# Designing a nanobody against a Burkholderiales carrier domain-containing protein

The binder covers a surface of helices and loops on the target, a carrier domain-containing protein from Burkholderiales. Hydrophobic side chains form much of this patch. Beside them run a loop presenting arginine, aspartate, serine and leucine, and another carrying proline and glutamate.

Target sequence: MTTVHTQGIEQLRHWLESRNKEGVEITDDLDLIEARLVDSLSFVEFIYIISEASGQEVDPENLDLEKLKTLRAIAQTYF

Starting nanobody: QVQLVESGGGLVQAGGSLRLSCAASERISSIYPMGWFRQAPGKEREFVAAIAWIIGDGDYADSVKGRFTISRDNNKNTISLQMNSLKPEDTAVYYCAAQRGLGYSIASGRDVHWGQGTQVTVSS

A model of the two together, with the target as the first chain:
């Protein structure tokens, strides 16, 4: 049964686009940290947006960065 | 409350190097950035650099890119700022900063813990 969890990921995609001044294509497999769409300055906000959009609390003390590097991984982990 | 203590400031000739350190009184979570600001006389405090341990790479103001390198010890509550190719316009009080909470980037200077500052003077 398909859930509605993936509907919230568009909020995250919109936030990423607002930071996309170079105009790169944001595919589901783009490494968001290597692309500098998420950096040291924005990481806390990034976590907050994921938590808000998914309805799940993201525990900052127990993060796996590999699950946060792409939209695909984020959707599978939190949505 | 977290206390931040800077060290390493001083007088150096233009073209020289200096290394600043900042120690936090307790561990800062790997996701919250620590960083550096500076304030020259008569100017507003401006962002210099920040790093979150989980990201590993620093973020820099354009005026210092390529000359300054921020680092963070993954086993200690310490950040450092390696300052190379110093110019007289780098003269300022340098403040350590740590992000306190959600909502604002550390670069905004809002809602951060501040150190007391360390003077850097670059003579020609």
């Amino acid at each position: 049964m398909t859930t509605v969890h993936t509907q919230g990921i568009e909020q995250l995609r919109h936030w990423l686009e607002s930071r996309n001044k170079e105009g790169v294509e944001i595919t589901d497999d783009l490494d968001l940290i290597e692309a500098r769409l998420v950096d040291s300055l924005s990481f806390v906000e990034f976590i907050y947006i994921i938590s808000e959009a998914s309805g799940q609390e993201v525990d900052p003390e127990n993060l796996d960065l590999e699950k946060l590097k792409t939209l695909r991984a984020i959707a599978q982990t939190y949505f | 409350q977290v206390q931040l203590v800077e060290s390493g400031g001083g007088l150096v000739q233009a073209g020289g190097s200096l290394r600043l350190s900042c120690a936090a009184s307790e561990r800062i979570s790997s996701i919250y950035p620590m960083g550096w600001f500076r304030q020259a006389p008569g100017k507003e405090r401006e962002f210099v650099a920040a790093i979150a341990w989980i990201i590993g790479d620093g973020d820099y103001a354009d005026s210092v890119k390529g000359r300054f390198t921020i680092s963070r010890d993954n086993n200690k509550n310490t950040i450092s700022l390696q300052m190379n190719s110093l110019k007289p316009e780098d003269t300022a009080v340098y403040y350590c900063a740590a992000q306190r909470g959600l909502g604002y980037s550390i670069a905004s200077g809002r809602d951060v813990h501040w150190g007391q500052g360390t003077q850097v003077t670059v003579s020609s």

Numbering is sequential along each chain, rather than by an antibody scheme. All structures here, and the effect of every change on binding, come from computation and have not been checked by experiment.

Initially, the binder's CDR2 holds target S40 through hydrogen bonds from A52, D57 and D59, and D59 also pairs with target R36. Binder I31, I54 and I55 gather around target F43. Binder F47 and A107 cover target L41, while binder Y32 and L102 meet target V44. Each variant is made from, and compared with, the working design, meaning the best one so far.

## 1. G58E

G58E, in CDR2, is predicted to be strongly deleterious. The glycine only grazes target R36, and with glutamate there is no reliable model of the complex. The position may need glycine's small size or backbone flexibility. The starting design is retained.

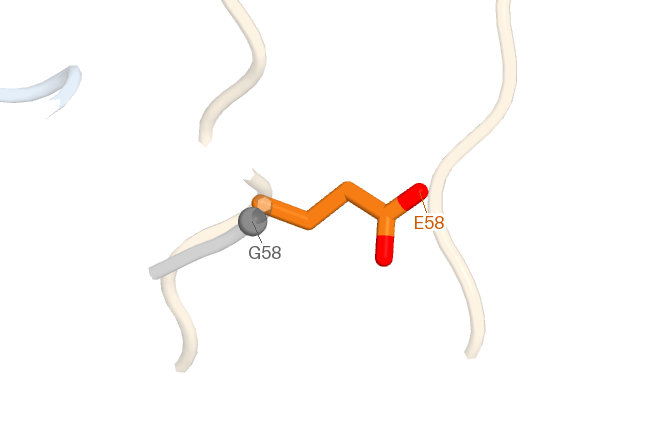
G58E, with the old residue gray and the new one orange; target residues, blue in close-ups, are too distant to appear here. In every panel, a dashed line is a polar contact in that particular model; only those that persist from model to model count as bonds in the text.

## 2. L102R

L102R, in CDR3, is predicted to be beneficial. Leucine rests against target V44, whereas arginine lies against target Y48 and forms a salt bridge with target E52. Its long, positively charged side chain plausibly suits an aromatic ring with an acid nearby. Binder S30 also gains a hydrogen bond to the backbone of target P60. This variant becomes the working design.

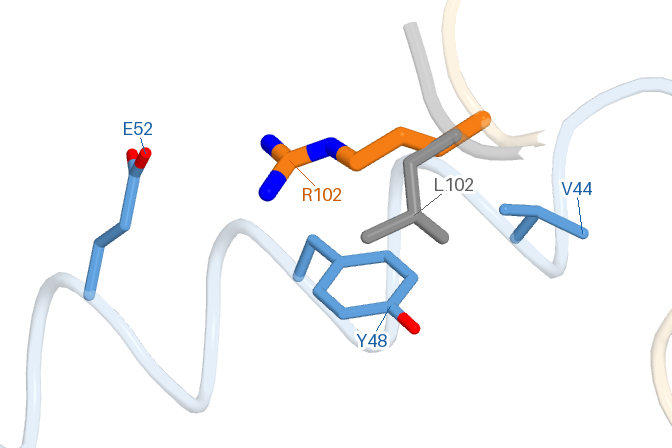
L102R with target V44, Y48 and E52.

## 3. P33A/D59N

Together, P33A/D59N are predicted to be deleterious. In CDR1, binder position 33 has only marginal contact either way. In CDR2, N59 hydrogen-bonds to target D39, replacing a close approach of like charges, but loses the R36 salt bridge and the bond to the L41 backbone.

New contacts from binder Q99 and S105 accompany the loss of the S30 bond. Aspartate's interactions may outweigh its repulsion, although P33A could also contribute. Neither change is kept.

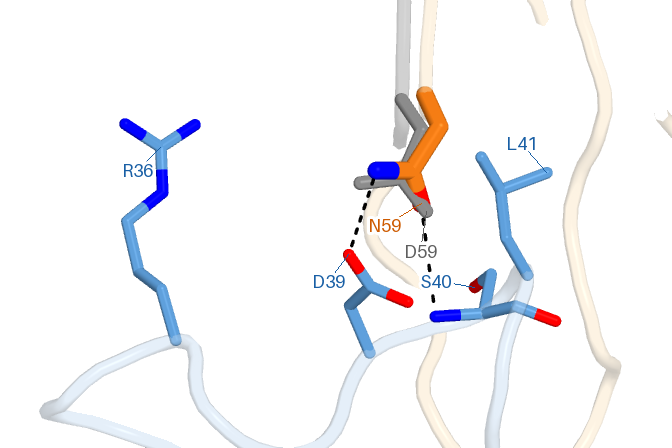
D59N beside target R36, D39, S40 and L41.

## 4. A50H

The CDR2 change A50H is predicted to be strongly deleterious. Alanine sits just within reach of target S40 and L41, and the histidine variant cannot be placed on the target with confidence. A ring may be too bulky here, so alanine stays.

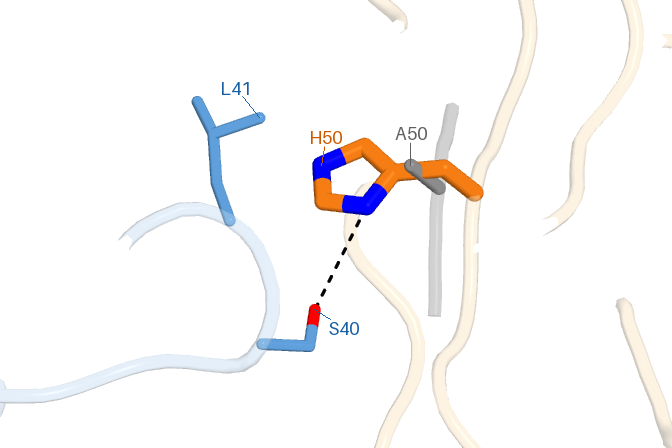
A50H near target S40 and L41.

## 5. A50Y/A107L

A50Y/A107L is predicted to be strongly deleterious. Tyrosine hydrogen-bonds to target S40 and contacts L41, which CDR3 position 107 touches both before and after. Binder R102 gains a salt bridge to target E45.

However, binder A52 and D57 lose their backbone bonds to S40, and D59 separates from target R36. The added bulk probably displaces CDR2, though the two changes share suspicion. Both are discarded.

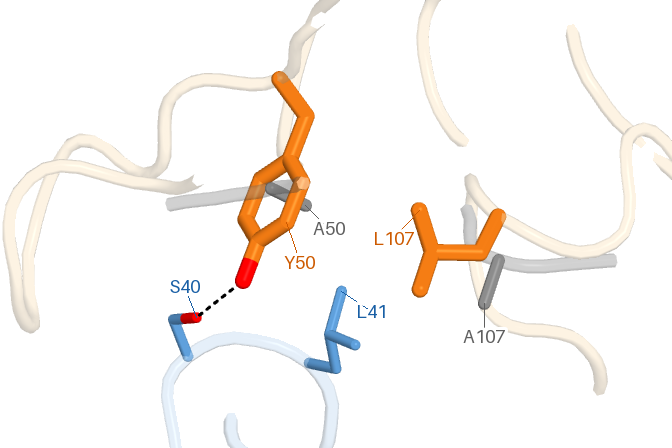
A50Y/A107L with target S40 and L41.

## 6. A52E/D59Q

Within CDR2, A52E/D59Q is predicted to be strongly deleterious. The new glutamate reaches target F43 and hydrogen-bonds to S40, but alanine's backbone bond to S40 is gone. Q59 stays against target D39 and L41 without aspartate's salt bridge or its bonds to the target backbone. Added CDR1 contacts with target E61 and I47 apparently cannot compensate, and the variant is dropped.

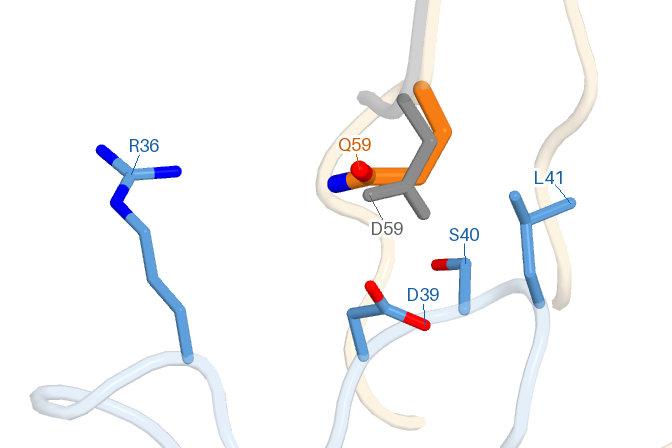
D59Q among target R36, D39, S40 and L41.

## 7. A52S

A52S is predicted to be neutral. Serine preserves the backbone bond to target S40 and adds another hydrogen bond to it, while binder S30 loses its bond to target P60. A small side chain seems to fit, but an extra hydrogen bond may only repay the cost of shedding water. The working design keeps alanine.

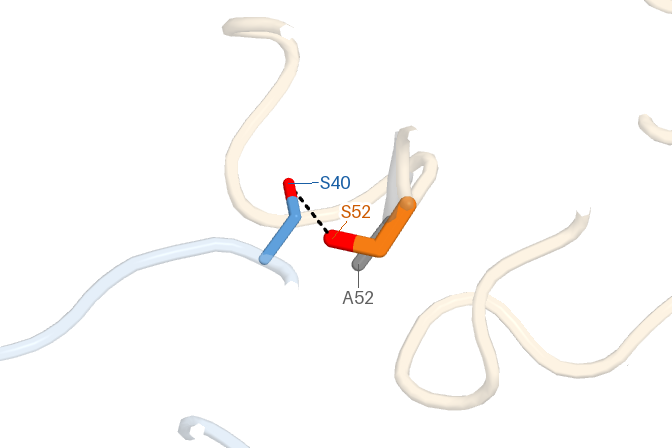
A52S next to target S40.

## 8. D59L

On its own, D59L is predicted to be strongly deleterious. Leucine lies against target D39, S40 and L41, but cannot pair with R36 or accept hydrogen bonds from the loop's backbone. Binder Y32 gains a bond to target Y48. This single change suggests that filling the space at position 59 is no substitute for polar bonding, and aspartate remains.

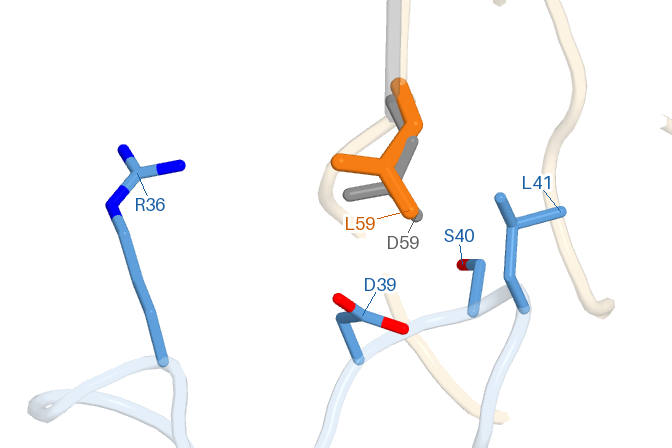
D59L with target R36, D39, S40 and L41.

## 9. G58N

G58N is predicted to be strongly deleterious and is set aside. Glycine's glancing contact with target R36 gives way to a complex with no dependable arrangement. Since asparagine is uncharged, negative charge alone is unlikely to explain the earlier glutamate result.

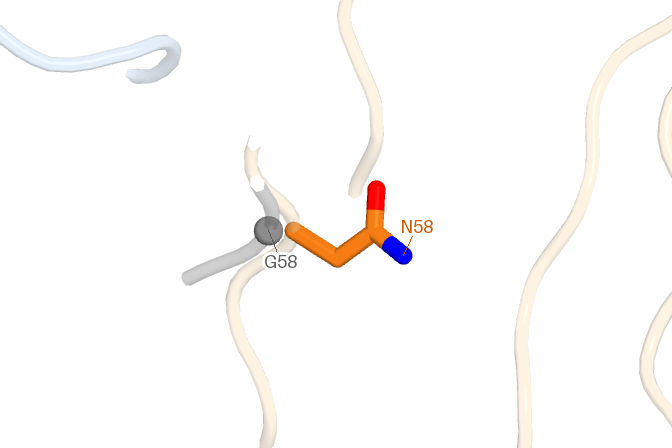
G58N, with no target residue near enough to show.

## 10. I54D/R102K

The pair I54D/R102K is predicted to be strongly deleterious. In CDR2, I54 nestles among target F43, L63 and L65, whereas aspartate merely brushes L65. K102 keeps the contact with target Y48 but lacks the salt bridge to target E52.

Binder W53 now meets F43 and L63, I31 shifts from target V44 to I47, and D57 loses its backbone bond to target S40. Placing a charge against a hydrophobic patch is a likely cost, but it is not separated from the lysine's effect. Neither change is carried forward.

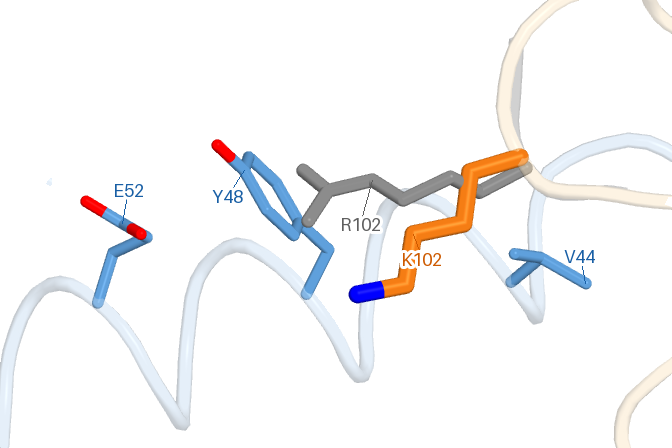
R102K alongside target V44, Y48 and E52.

## 11. G58D

G58D is predicted to be strongly deleterious. Again, replacing a glycine that scarcely meets target R36 leaves no trustworthy model of the complex. Glutamate, asparagine and aspartate behave alike, suggesting a constraint on space or loop shape. Glycine stays.

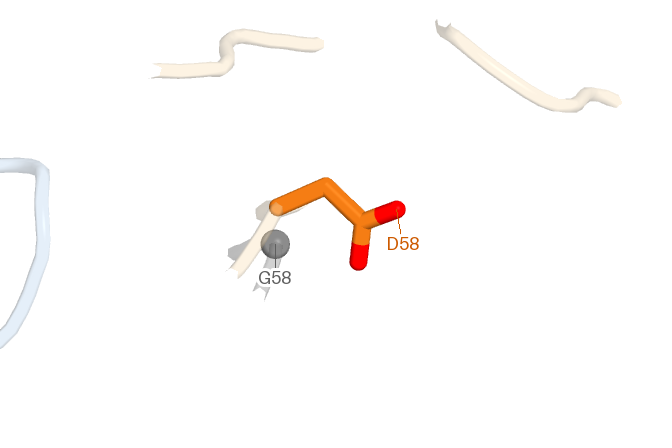
G58D, with no target residue within drawing range.

## 12. S29K/R102V

S29K/R102V is predicted to be deleterious. In CDR1, lysine gives up serine's hydrogen bond to target E61 and forms no salt bridge in return, despite its opposite charge. V102 contacts target V44, as the original leucine does, and leaves target Y48 and E52. Either loss could matter, and the working design is unchanged.

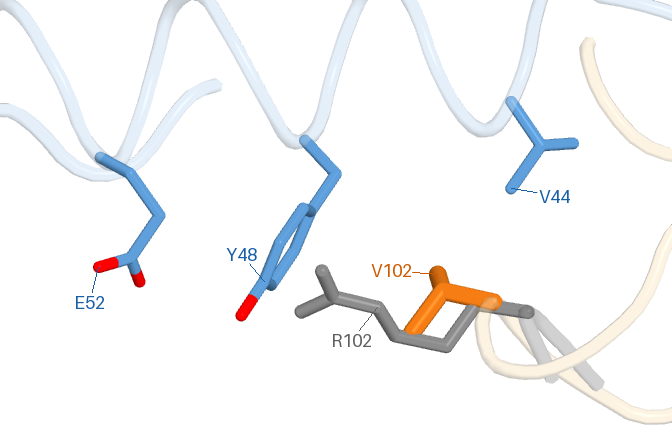
R102V with target V44, Y48 and E52.

## 13. S30R/D57F

The combination S30R/D57F is predicted to be beneficial. In CDR1, R30 bonds to the backbone of target L63, where serine used P60. In CDR2, F57 keeps the backbone bond to target S40 and lays its ring against target I33 and R36.

Binder D59 loses its salt bridge to R36, so that pairing appears dispensable. The added packing may help, but the gain belongs to both changes together, and both enter the working design.

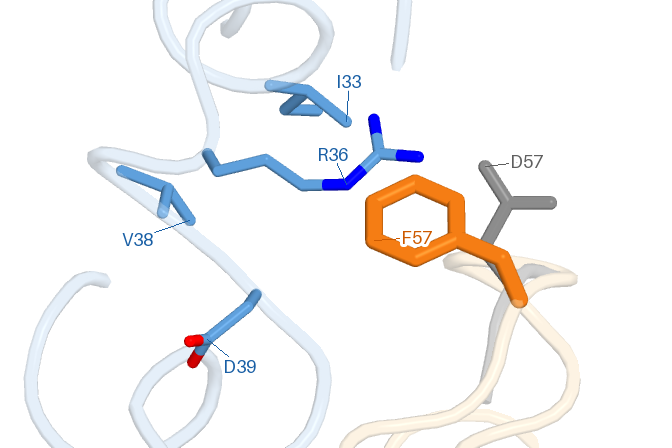
D57F beside target I33, R36, V38 and D39.

## 14. F57L

F57L is predicted to be neutral. Leucine retains the backbone bond to target S40 and gives up the packing against target I33 and R36, while the salt bridge from binder D59 to R36 returns. These may be alternative, similarly useful ways to engage the arginine. Phenylalanine is retained.

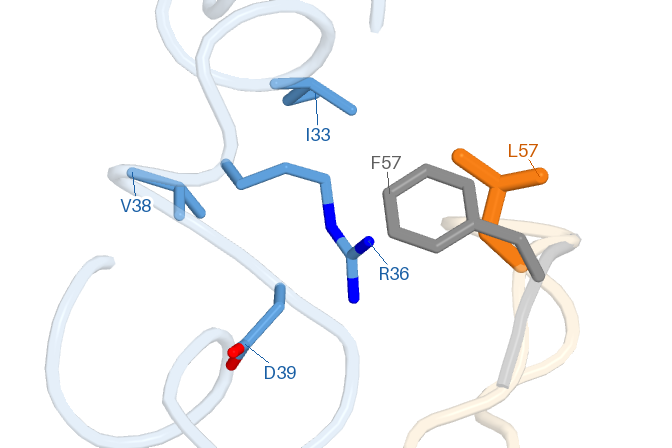
F57L beside target I33, R36, V38 and D39.

## 15. Y104F

In CDR3, Y104F is predicted to be neutral. Neither ring makes lasting contact with the target, which is consistent with the hydroxyl having little role at the interface. The working design keeps tyrosine.

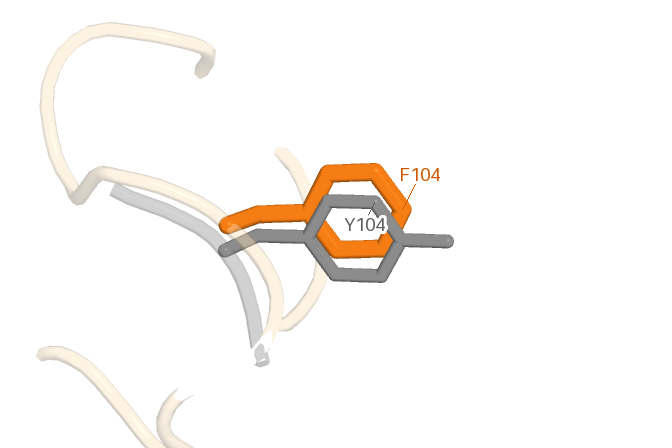
Y104F, with no target residue close enough to appear.

## 16. A52R/R102F

A52R/R102F is predicted to be strongly deleterious. Beforehand, A52 bonds to target S40 and R102 leans on target Y48, by now without its salt bridge. The variant has no reliable placement, so its contacts cannot explain the result. Crowding by arginine near S40 would fit the other variants at binder position 52, but R102F may contribute. Both changes are dropped.

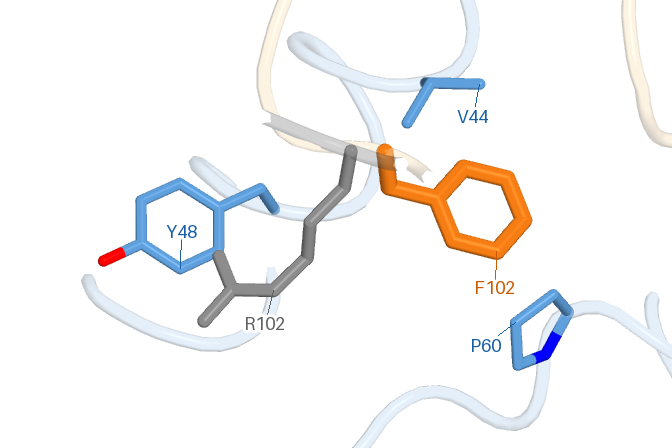
R102F, overlaid on the earlier design's pose, with target V44, Y48 and P60.

## 17. I31F/F57Q

I31F/F57Q is predicted to be deleterious. In CDR1, F31 keeps target F43 and P60, leaves V44 and reaches I47 and L63. Q57 holds the backbone bond to target S40 and hydrogen-bonds to R36, but loses target I33.

Binder D59 regains its salt bridge, while R30 loses its bond to target L63. These mixed gains and losses point to no clear cause, and the variant is not kept.

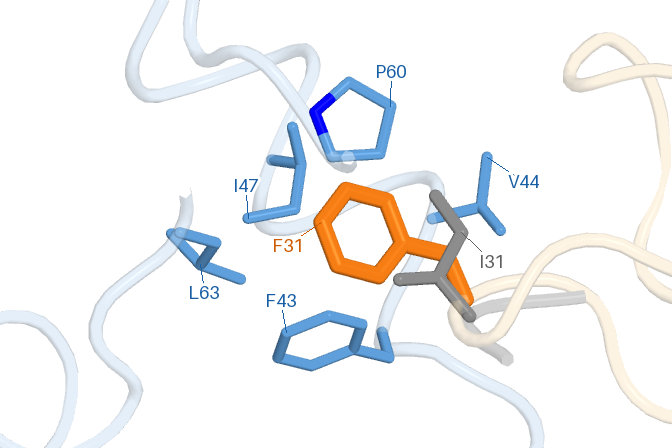
I31F among target F43, V44, I47, P60 and L63.

## 18. S29T/D59A

Combined, S29T/D59A are predicted to be deleterious. Serine and threonine at binder position 29 both just skim target E61. A59 contacts only target L41 and cannot bond to the S40 and L41 backbone. That loss is the likelier cause, given the other replacements of D59, although it is not isolated here. The working design stands.

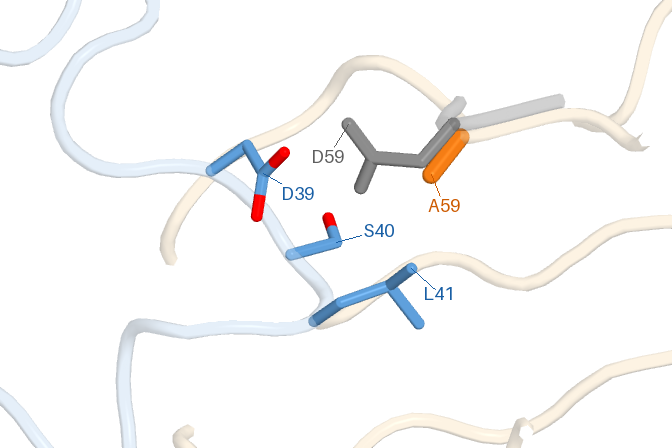
D59A with target D39, S40 and L41.

## 19. I51K/G56A

The CDR2 pair I51K/G56A is predicted to be beneficial. Position 51 only grazes target S40 before and after, and position 56 has no persistent target contact. Nearby, binder F57 takes over the contact with target D39 from I55. The contacts do not explain the gain, though a subtle adjustment of the loop is possible. Both changes are adopted.

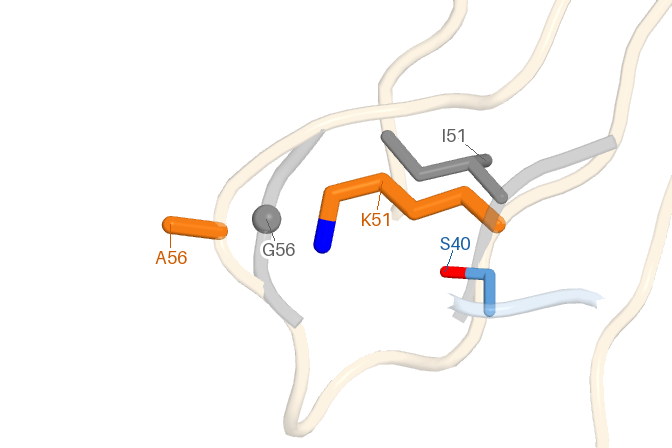
I51K/G56A with target S40.

## The final design and the target's preferences

The best design overall carries S30R/I51K/G56A/D57F/L102R. It is predicted to be a large improvement on the start, and its interface is modelled with confidence.

Final sequence: QVQLVESGGGLVQAGGSLRLSCAASERISRIYPMGWFRQAPGKEREFVAAKAWIIAFGDYADSVKGRFTISRDNNKNTISLQMNSLKPEDTAVYYCAAQRGRGYSIASGRDVHWGQGTQVTVSS

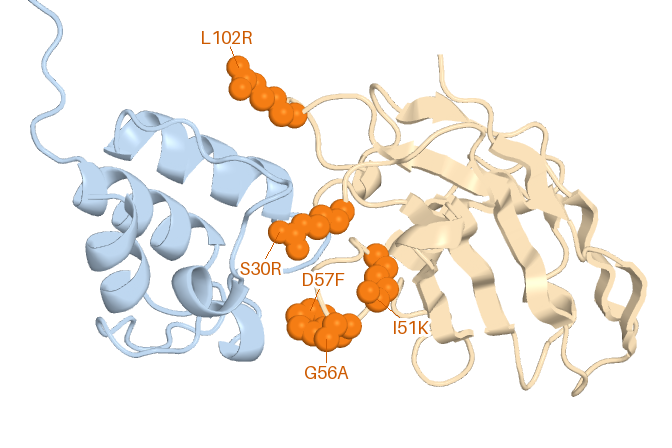
The whole final complex, with the target pale blue, the binder pale orange and side chains that differ from the start as orange spheres.

The predictions favor a binder whose CDR2 fits closely around target S40 and L41. Binder positions 52 and 57 supply backbone hydrogen bonds, and aspartate at 59 bonds to the target backbone despite the nearby charge of D39. Alanine or serine suits position 52, and phenylalanine or leucine suits 57. Alanine at 50 and glycine at 58 are favored even though they make little contact.

Around this core, the favored design covers target F43 with I31, I54 and I55, target V44 with I31 and Y32, and target L41 with F47 and A107. Hydrophobic side chains appear appropriate at these positions, though none is varied alone. Arginine is preferred at 102, where its contact with target Y48 outlasts the salt bridge. Binder R30, which finally bonds to the backbone of target P60, is supported only as part of a pair, as are K51 and A56.

The predictions argue against replacing binder G58 or D59 and against bulk at 50. With less certainty, because the changes come in pairs, they also disfavor long charged side chains at 52 and an acid at 54. Above all, they favor preserving the hydrogen bonds around target S40 over adding contacts at their expense.